The target is a DUF1893 domain-containing protein from Caldiarchaeum subterraneum. Its binding site spans helices and neighboring loops, mixing hydrophobic side chains with polar and charged ones.

Target sequence: MKNSEAGLELLLYDEKAELSKVATRLKEFFMIADDGTVLLKKVYPQGMGRLLVYMIGRVAAKIMGRVSESSFTLGELTLLTGLRGDQLEQLLAANPYIVYVGHGRYRLNTLYLSKILDELQKLYITEQE

The binder is a nanobody, which starts as: QVQLQESGGGLVQAGGSLRLSCAASGRTRRIYVVGWFRQAPGKEREFVATILKSFDFTYYTDSVKGRFTISRDNAKNTVYLQMNSLKPDDTAVYYCAASRNIEDILTEEDDYDYWGQGTQVTVSS

Predicted starting complex, target first:
């Protein structure tokens, strides 16, 4: 398949490299425990910002080999965020930052990682008022 | 101190459209959520839609989903409710509300700190 794939390798996305570029920024929000648990560094209000912090952490934990999936189930997300499942389903369906990967599982679209981090920093870290 | 002013209400025939505006003034920097509620005669005020400040995530009650769209213009400190395919059952006073505390889906009146005066929407058959 090497010759039939000529040029298509430009479509391959190095997710590990992209997360590595922003690791210093990520440490402002969370750390990853040995068992892959995402440990938040601040008390974040429930909502989509907190959801996105967890979803970034999940991808990081997967890349570090601490968990087997880069995705969460809806049930896991309700426990992490405190949001109801019906509220979450509506939010998860209506945005470009979340990818449904089948079997009730959702993961972060890390193509938007830099934009997401910029907004999270505005929301949680750099606001002085 | 935040002041909210609704506008854009009126009389419209069934199937028509209206756009409501909610202009915010005062100390708006910590307004994280804006929502719309409505109250029909003889009924309790009910949640319609909400928009979160960051990421512009939106949430709608089932009866308006697909027909109403909430949006925000940060430069004008204004939130809009575009109402399409209006039905007589949509007739109500529509209220804008805002919350300072939480970037979250807030569907209960108690979650909101500031309220506008309301604007009447009447949908004729």
């Amino acid at each position: 398949m090497k010759n039939s794939e000529a040029g298509l390798e430009l479509l391959l996305y190095d997710e590990k490299a992209e997360l590595s570029k922003v690791a210093t920024r990520l440490k402002e929000f969370f750390m990853i425990a040995d068992d892959g648990t995402v440990l938040l560094k601040k008390v974040y209000p429930q909502g989509m910002g907190r959801l996105l912090v967890y979803m970034i952490g999940r991808v990081a934990a997967k890349i570090m080999g601490r968990v087997s999936e880069s995705s969460f189930t809806l049930g896991e997300l309700t426990l992490l965020t405190g949001l109801r499942g019906d509220q979450l389903e509506q939010l998860l369906a209506a945005n470009p930052y979340i990818v449904y990967v089948g079997h009730g599982r959702y993961r972060l679209n890390t193509l938007y990682l830099s934009k997401i981090l910029d907004e999270l920093q505005k929301l949680y870290i750099t606001e002085q008022e | 101190q935040v002041q909210l002013q609704e506008s854009g209400g009126g009389l419209v025939q069934a199937g028509g459209s209206l756009r409501l505006s909610c202009a915010a003034s005062g100390r708006t920097r910590r307004i994280y959520v804006v929502g719309w509620f409505r109250q029909a005669p003889g009924k309790e005020r009910e949640f319609v839609a909400t928009i979160l400040k960051s990421f512009d995530f939106t949430y709608y009650t089932d009866s308006v989903k697909g027909r109403f769209t909430i949006s925000r213009d940060n430069a004008k400190n204004t939130v809009y409710l575009q109402m399409n395919s209006l039905k007589p059952d949509d007739t109500a006073v529509y209220y804008c509300a805002a919350s300072r505390n939480i970037e979250d889906i807030l569907t209960e009146e108690d979650d909101y700190d500031y309220w506008g005066q309301g604007t009447q929407v009447t949908v004729s058959s």

Numbering runs sequentially along each chain, without an antibody scheme. All structures and binding changes here are computed predictions, not laboratory observations.

Initially, the binder's CDR2 loop rests Phe55 and Phe57 against target Leu52 and Tyr97. CDR1 reaches target Leu123 and Glu129, while CDR3 meets target Gln46, Gln87 and Leu91. Each candidate is built from, and compared with, the best design so far: the incumbent.

What happens on changing binder arginine 29 to glycine, aspartate 56 to glycine, phenylalanine 57 to serine and isoleucine 102 to leucine?

Result: Predicted binding is stronger, and this becomes the incumbent. The binder gives up Arg29's salt bridge to target Glu129 and Phe57's broad packing. In exchange, Leu102 settles against target Gln46 and Leu123, and Phe55's backbone hydrogen-bonds to target Asn95 and Glu119. Smaller neighbors may let Phe55 reseat itself, though no substitution is isolated.

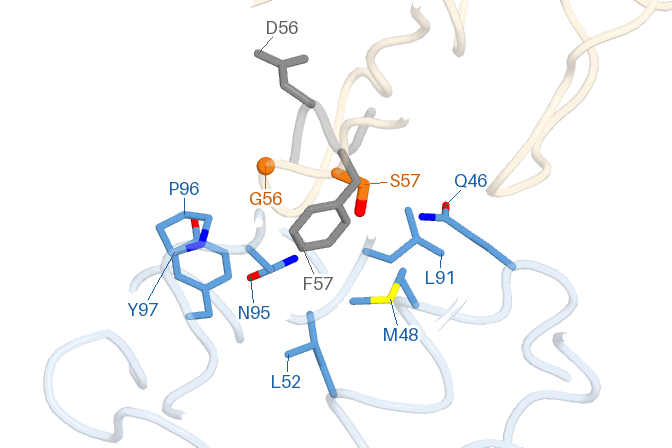
Phenylalanine 57 to serine and aspartate 56 to glycine, with old side chains gray, new ones orange, and target residues including Met48 and Asn95 blue. Only one of the repeated predictions is pictured each time, with dashes for its possible hydrogen bonds; the description keeps to bonds found in a majority of the models.

How does the binder fare with tyrosine 32 to asparagine, serine 57 to asparagine and aspartate 104 to glycine?

Result: The calculation strongly disfavors it and finds no reliable binding arrangement. In the incumbent, Asp104 hydrogen-bonds to target Gln46 and the backbone of Gly47 and Met48, while Tyr32 leans on target Leu123. Losing either side chain could be costly.

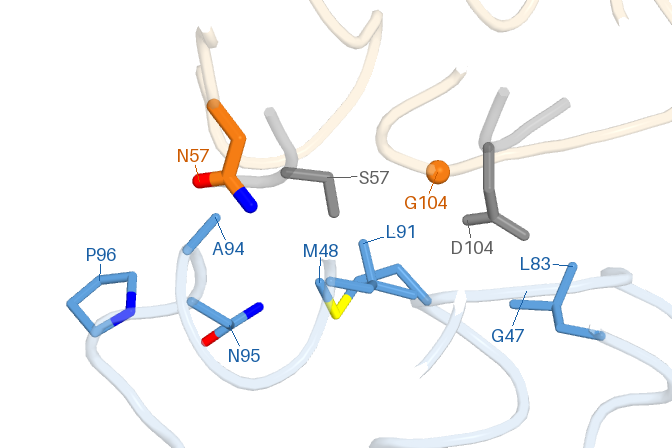
Aspartate 104 to glycine and serine 57 to asparagine, with target Gly47, Met48 and Asn95.

What about lysine 53 to arginine with isoleucine 105 to proline?

Result: Predicted binding is much weaker, and the binder's placement is uncertain. Ile105 normally lies against target Gln87 and Leu91, whereas Lys53 has no consistent partner. These contacts do not reveal which substitution is responsible.

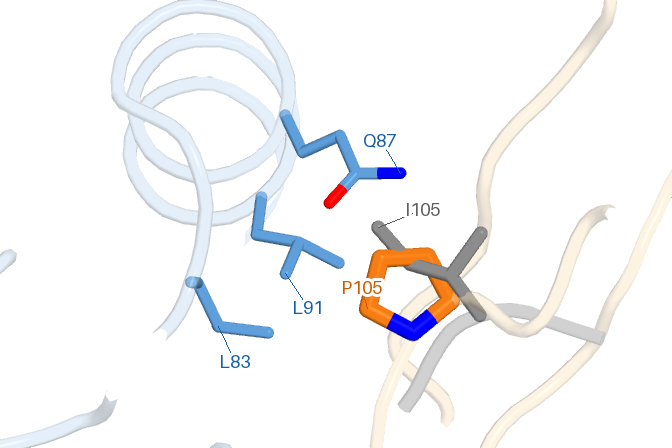
Isoleucine 105 to proline, with target Leu83, Gln87 and Leu91.

What comes of phenylalanine 55 to valine, tyrosine 59 to phenylalanine, leucine 102 to isoleucine and aspartate 104 to lysine?

Result: The candidate badly underperforms in silico, with no dependable complex. Valine may be too short to fill Phe55's place among target Leu52, Leu120 and Leu123. Lysine also reverses Asp104's charge, and its side chain cannot accept hydrogen bonds from the target backbone.

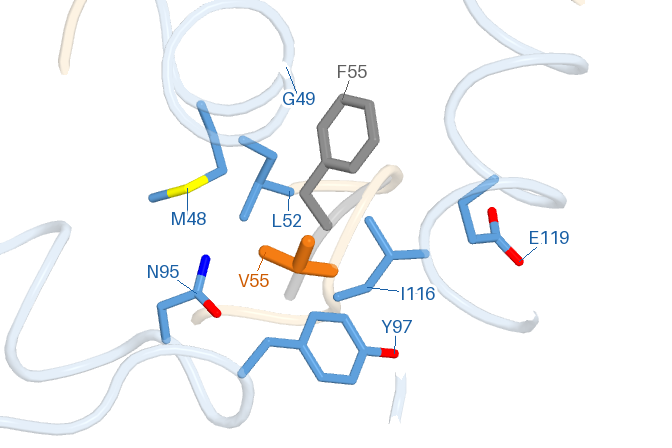
Phenylalanine 55 to valine, with target Met48, Leu52 and Tyr97.

What if the substitutions are glycine 29 to glutamate, serine 54 to threonine, tyrosine 59 to isoleucine and leucine 102 to phenylalanine?

Result: This is expected to be a far weaker binder, and its orientation is unresolved. Possible causes include repulsion between Glu29 and target Glu127, loss of Tyr59's ring against target Gln87, Gln90 and Leu91, and crowding where Leu102 meets target Gln46 and Leu123.

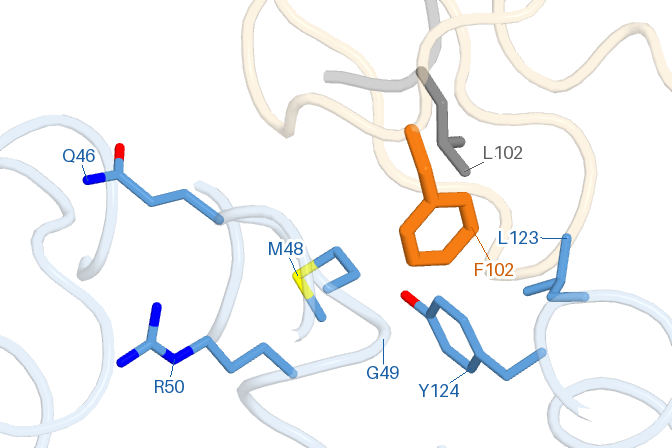
Leucine 102 to phenylalanine, with target Gln46, Leu123 and Tyr124.

How do arginine 30 to glutamate and tyrosine 59 to arginine perform together?

Result: Predicted binding is sharply reduced, leaving no trustworthy structure. The incumbent's Arg30 hydrogen-bonds to the backbone of target Glu129, in an acidic stretch that may repel glutamate. At binder position 59, a flexible, charged chain may be a poor replacement for a ring lying against a helix.

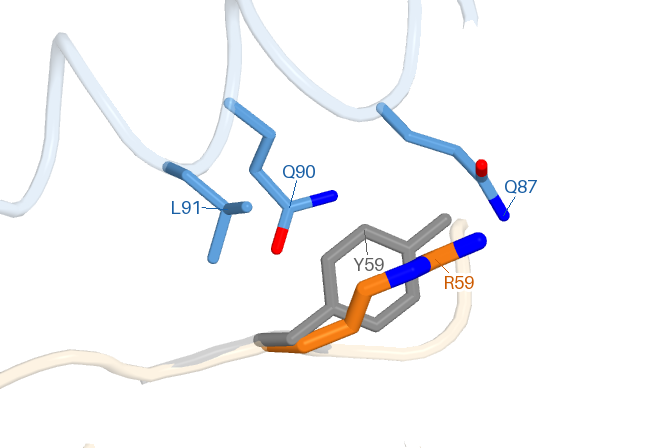
Tyrosine 59 to arginine, overlaid on the incumbent's pose, with target Gln87, Gln90 and Leu91.

What follows from glycine 29 to arginine and serine 54 to alanine?

Result: Predicted binding is greatly improved, and both substitutions carry forward. Where Ser54 only grazes target Glu119, Ala54 sits against it, and neighboring Phe55 gains contact with target Tyr124. Alanine may fit because it has no hydroxyl to strip of water. The restored Arg29 merely brushes target Glu127, but its charge could help at a distance, so the credit cannot be divided.

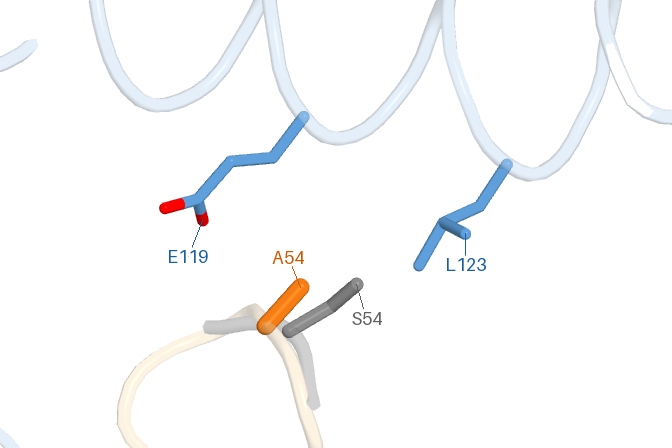
Serine 54 to alanine, with target Glu119 and Leu123.

Where do isoleucine 105 to proline and aspartate 110 to serine lead?

Result: The calculation favors this candidate, making it the incumbent. Pro105 keeps the contact with target Gln87 but not Leu91, and neither residue at 110 steadily engages the target. Elsewhere, Arg30 gains a hydrogen bond to target Glu127's backbone, Tyr32 bonds to target Gln128, and Ser57 meets target Met48. Proline is evidently tolerated here, so its earlier setback may reflect the accompanying Arg53 or the different background.

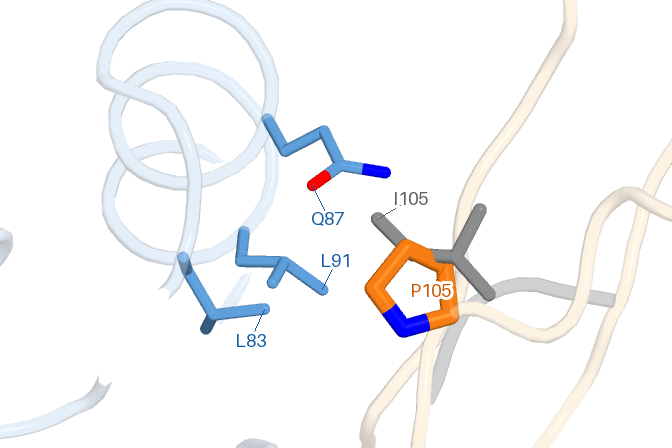
Isoleucine 105 to proline, beside target Leu83, Gln87 and Leu91.

What is the effect of arginine 30 to serine, phenylalanine 55 to aspartate, glycine 56 to glutamate and aspartate 104 to serine?

Result: Predicted binding is far weaker, and no convincing pose emerges. Asp55 would put a charge among the target leucines that surround Phe55, probably at a steep cost. The other substitutions add bulk near target Asn95 and endanger hydrogen bonds to the target backbone at Glu127 and Met48.

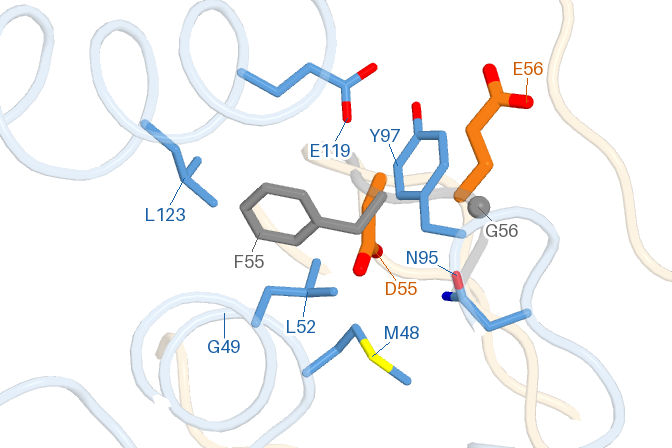
Phenylalanine 55 to aspartate and glycine 56 to glutamate, overlaid on the incumbent's pose, with target Leu52, Asn95 and Glu119.

How does a candidate with valine 33 to threonine, phenylalanine 55 to leucine and glutamate 109 to proline compare?

Result: It outperforms the incumbent in silico and replaces it. Leu55 loses the ring's contacts with target Gly49 and Tyr124, but keeps Met48, Leu52, Glu119, Leu120 and Leu123, along with the backbone hydrogen bonds. Gly56's backbone now also bonds to target Asn95. Binder positions 33 and 109 make no lasting target contact before or after, though they could contribute through loop shape.

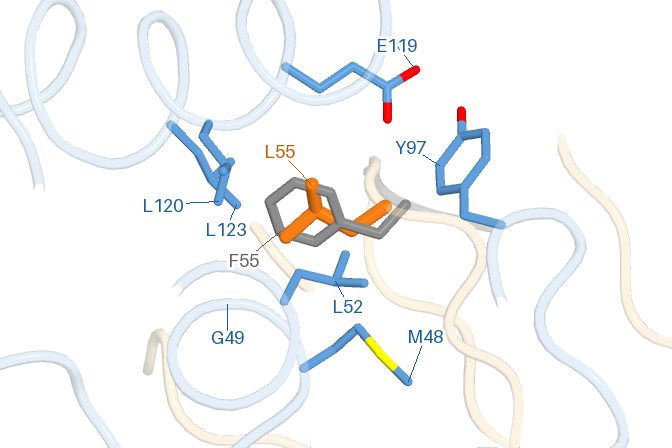
Phenylalanine 55 to leucine, with target Met48, Leu52, Leu120 and Leu123.

What do leucine 55 to phenylalanine and glycine 56 to glutamate do?

Result: The pair is heavily disfavored by the calculation. Phe55 still reaches target Leu52 and Leu120, but the backbone hydrogen bonds from binder positions 55 and 56 disappear, as does Ala54's packing against target Glu119. Since earlier incumbents accommodate Phe55, suspicion falls on Glu56: the loop may need glycine's small size or flexibility.

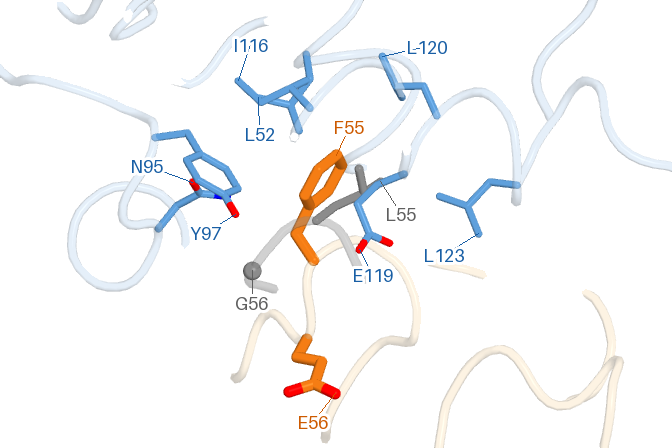
Leucine 55 to phenylalanine and glycine 56 to glutamate, with target Leu52, Asn95, Tyr97 and Glu119.

And arginine 29 to methionine, leucine 52 to tyrosine and tyrosine 59 to arginine in the binder?

Result: This is expected to be a much weaker binder, with no reliable placement. Methionine cannot reproduce Arg29's hydrogen bond to target Glu127's backbone, and tyrosine may crowd target Met48 and Leu123, which binder Leu52 only skims. Arg59 again removes the ring from target Gln87, Gln90 and Leu91, though it is never tested alone.

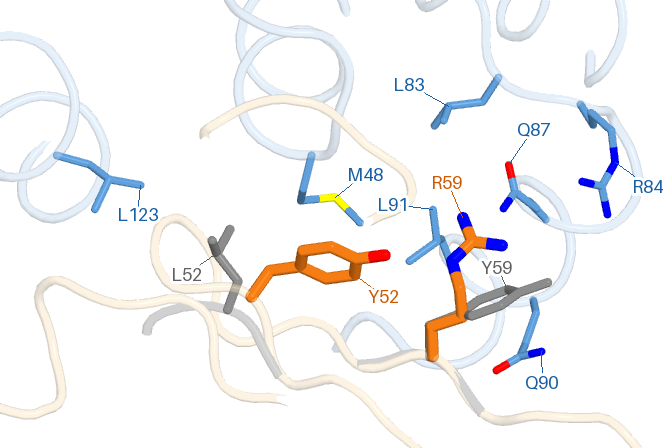
Tyrosine 59 to arginine and leucine 52 to tyrosine, overlaid on the incumbent's pose, with target Met48, Gln87, Gln90 and Leu123.

What happens with leucine 55 to valine and tyrosine 59 to phenylalanine?

Result: Predicted binding is greatly reduced. Val55 still touches target Met48 and Leu52, but loses Leu120, Leu123 and the backbone bond to Asn95. The links from binder Tyr32 to target Gln128 and from binder Lys53 to target Glu127 also go. Phe59 retains tyrosine's packing partners, making valine's shorter reach the likelier cause.

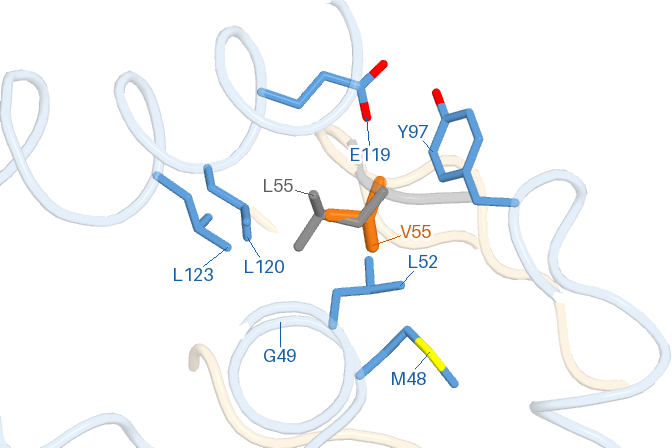
Leucine 55 to valine, with target Met48, Leu52, Leu120 and Leu123.

How does the binder respond to arginine 30 to histidine and leucine 52 to histidine?

Result: It underperforms in silico. His52 gains packing against target Leu123, but His30 loses arginine's hydrogen bond to target Glu127's backbone. Lys53's salt bridge, Tyr32's hydrogen bond and Ala54's packing also vanish from the binder's contacts. Shorter and mostly neutral, histidine may suit the target's acidic tail less well.

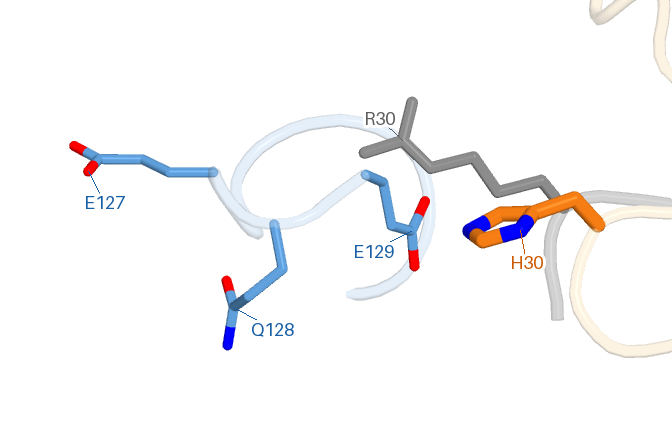
Arginine 30 to histidine, with target Glu127, Gln128 and Glu129.

What about aspartate 104 to leucine with proline 105 to tryptophan?

Result: Predicted binding is much weaker, and the complex cannot be modelled with confidence. Leucine lacks the carboxylate that Asp104 offers the target's Gln46 to Met48 segment. Tryptophan may also be too large for Pro105's spot against target Gln87 and Leu91.

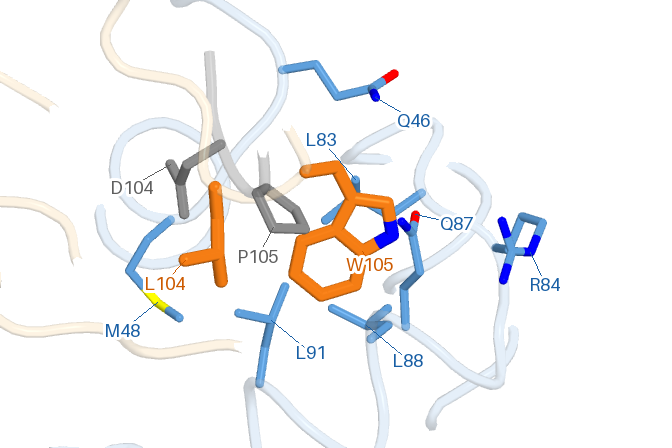
Proline 105 to tryptophan and aspartate 104 to leucine, overlaid on the incumbent's pose, with target Gln46, Met48, Gln87 and Leu91.

The best design overall is the candidate that introduces Thr33, Leu55 and Pro109. It also inherits Ala54, Gly56, Ser57, Leu102, Pro105 and Ser110, with Arg29 restored. Its interface is confidently modelled, and it is expected to be a far stronger binder than the starting nanobody.

Final sequence: QVQLQESGGGLVQAGGSLRLSCAASGRTRRIYTVGWFRQAPGKEREFVATILKALGSTYYTDSVKGRFTISRDNAKNTVYLQMNSLKPDDTAVYYCAASRNLEDPLTEPSDYDYWGQGTQVTVSS

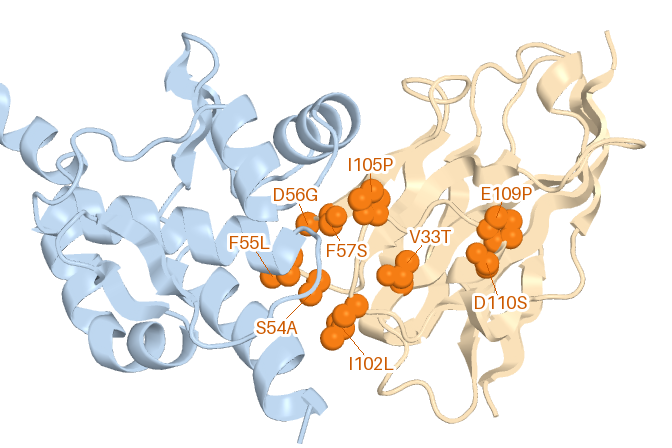
The final complex, with the target pale blue, the binder pale orange, and side chains that differ from the start as orange spheres.

What does this target want from a binder? The predictions favor a substantial hydrophobic side chain at binder position 55, leucine or phenylalanine, reaching target Met48, Leu52, Leu120 and Leu123. They favor small neighbors (Ala54, Gly56 and Ser57), which appear to let the loop's backbone hydrogen-bond to target Asn95 and Glu119.

Around that center, the favored binder keeps aromatic Tyr59 against target Gln87, Gln90 and Leu91, with compact Pro105 nearby, and Asp104 bonded to the target backbone at Gln46 and Met48. Binder Tyr32 and Leu102 cover target Leu123, while positively charged Arg29, Arg30 and Lys53 engage target Glu127.

The disfavored candidates suggest avoiding a short or charged residue at binder position 55, glutamate at 56, arginine at 59, acidic residues at 29 or 30, and replacement of Asp104. Because every candidate combines substitutions, these preferences remain inferences from the predictions.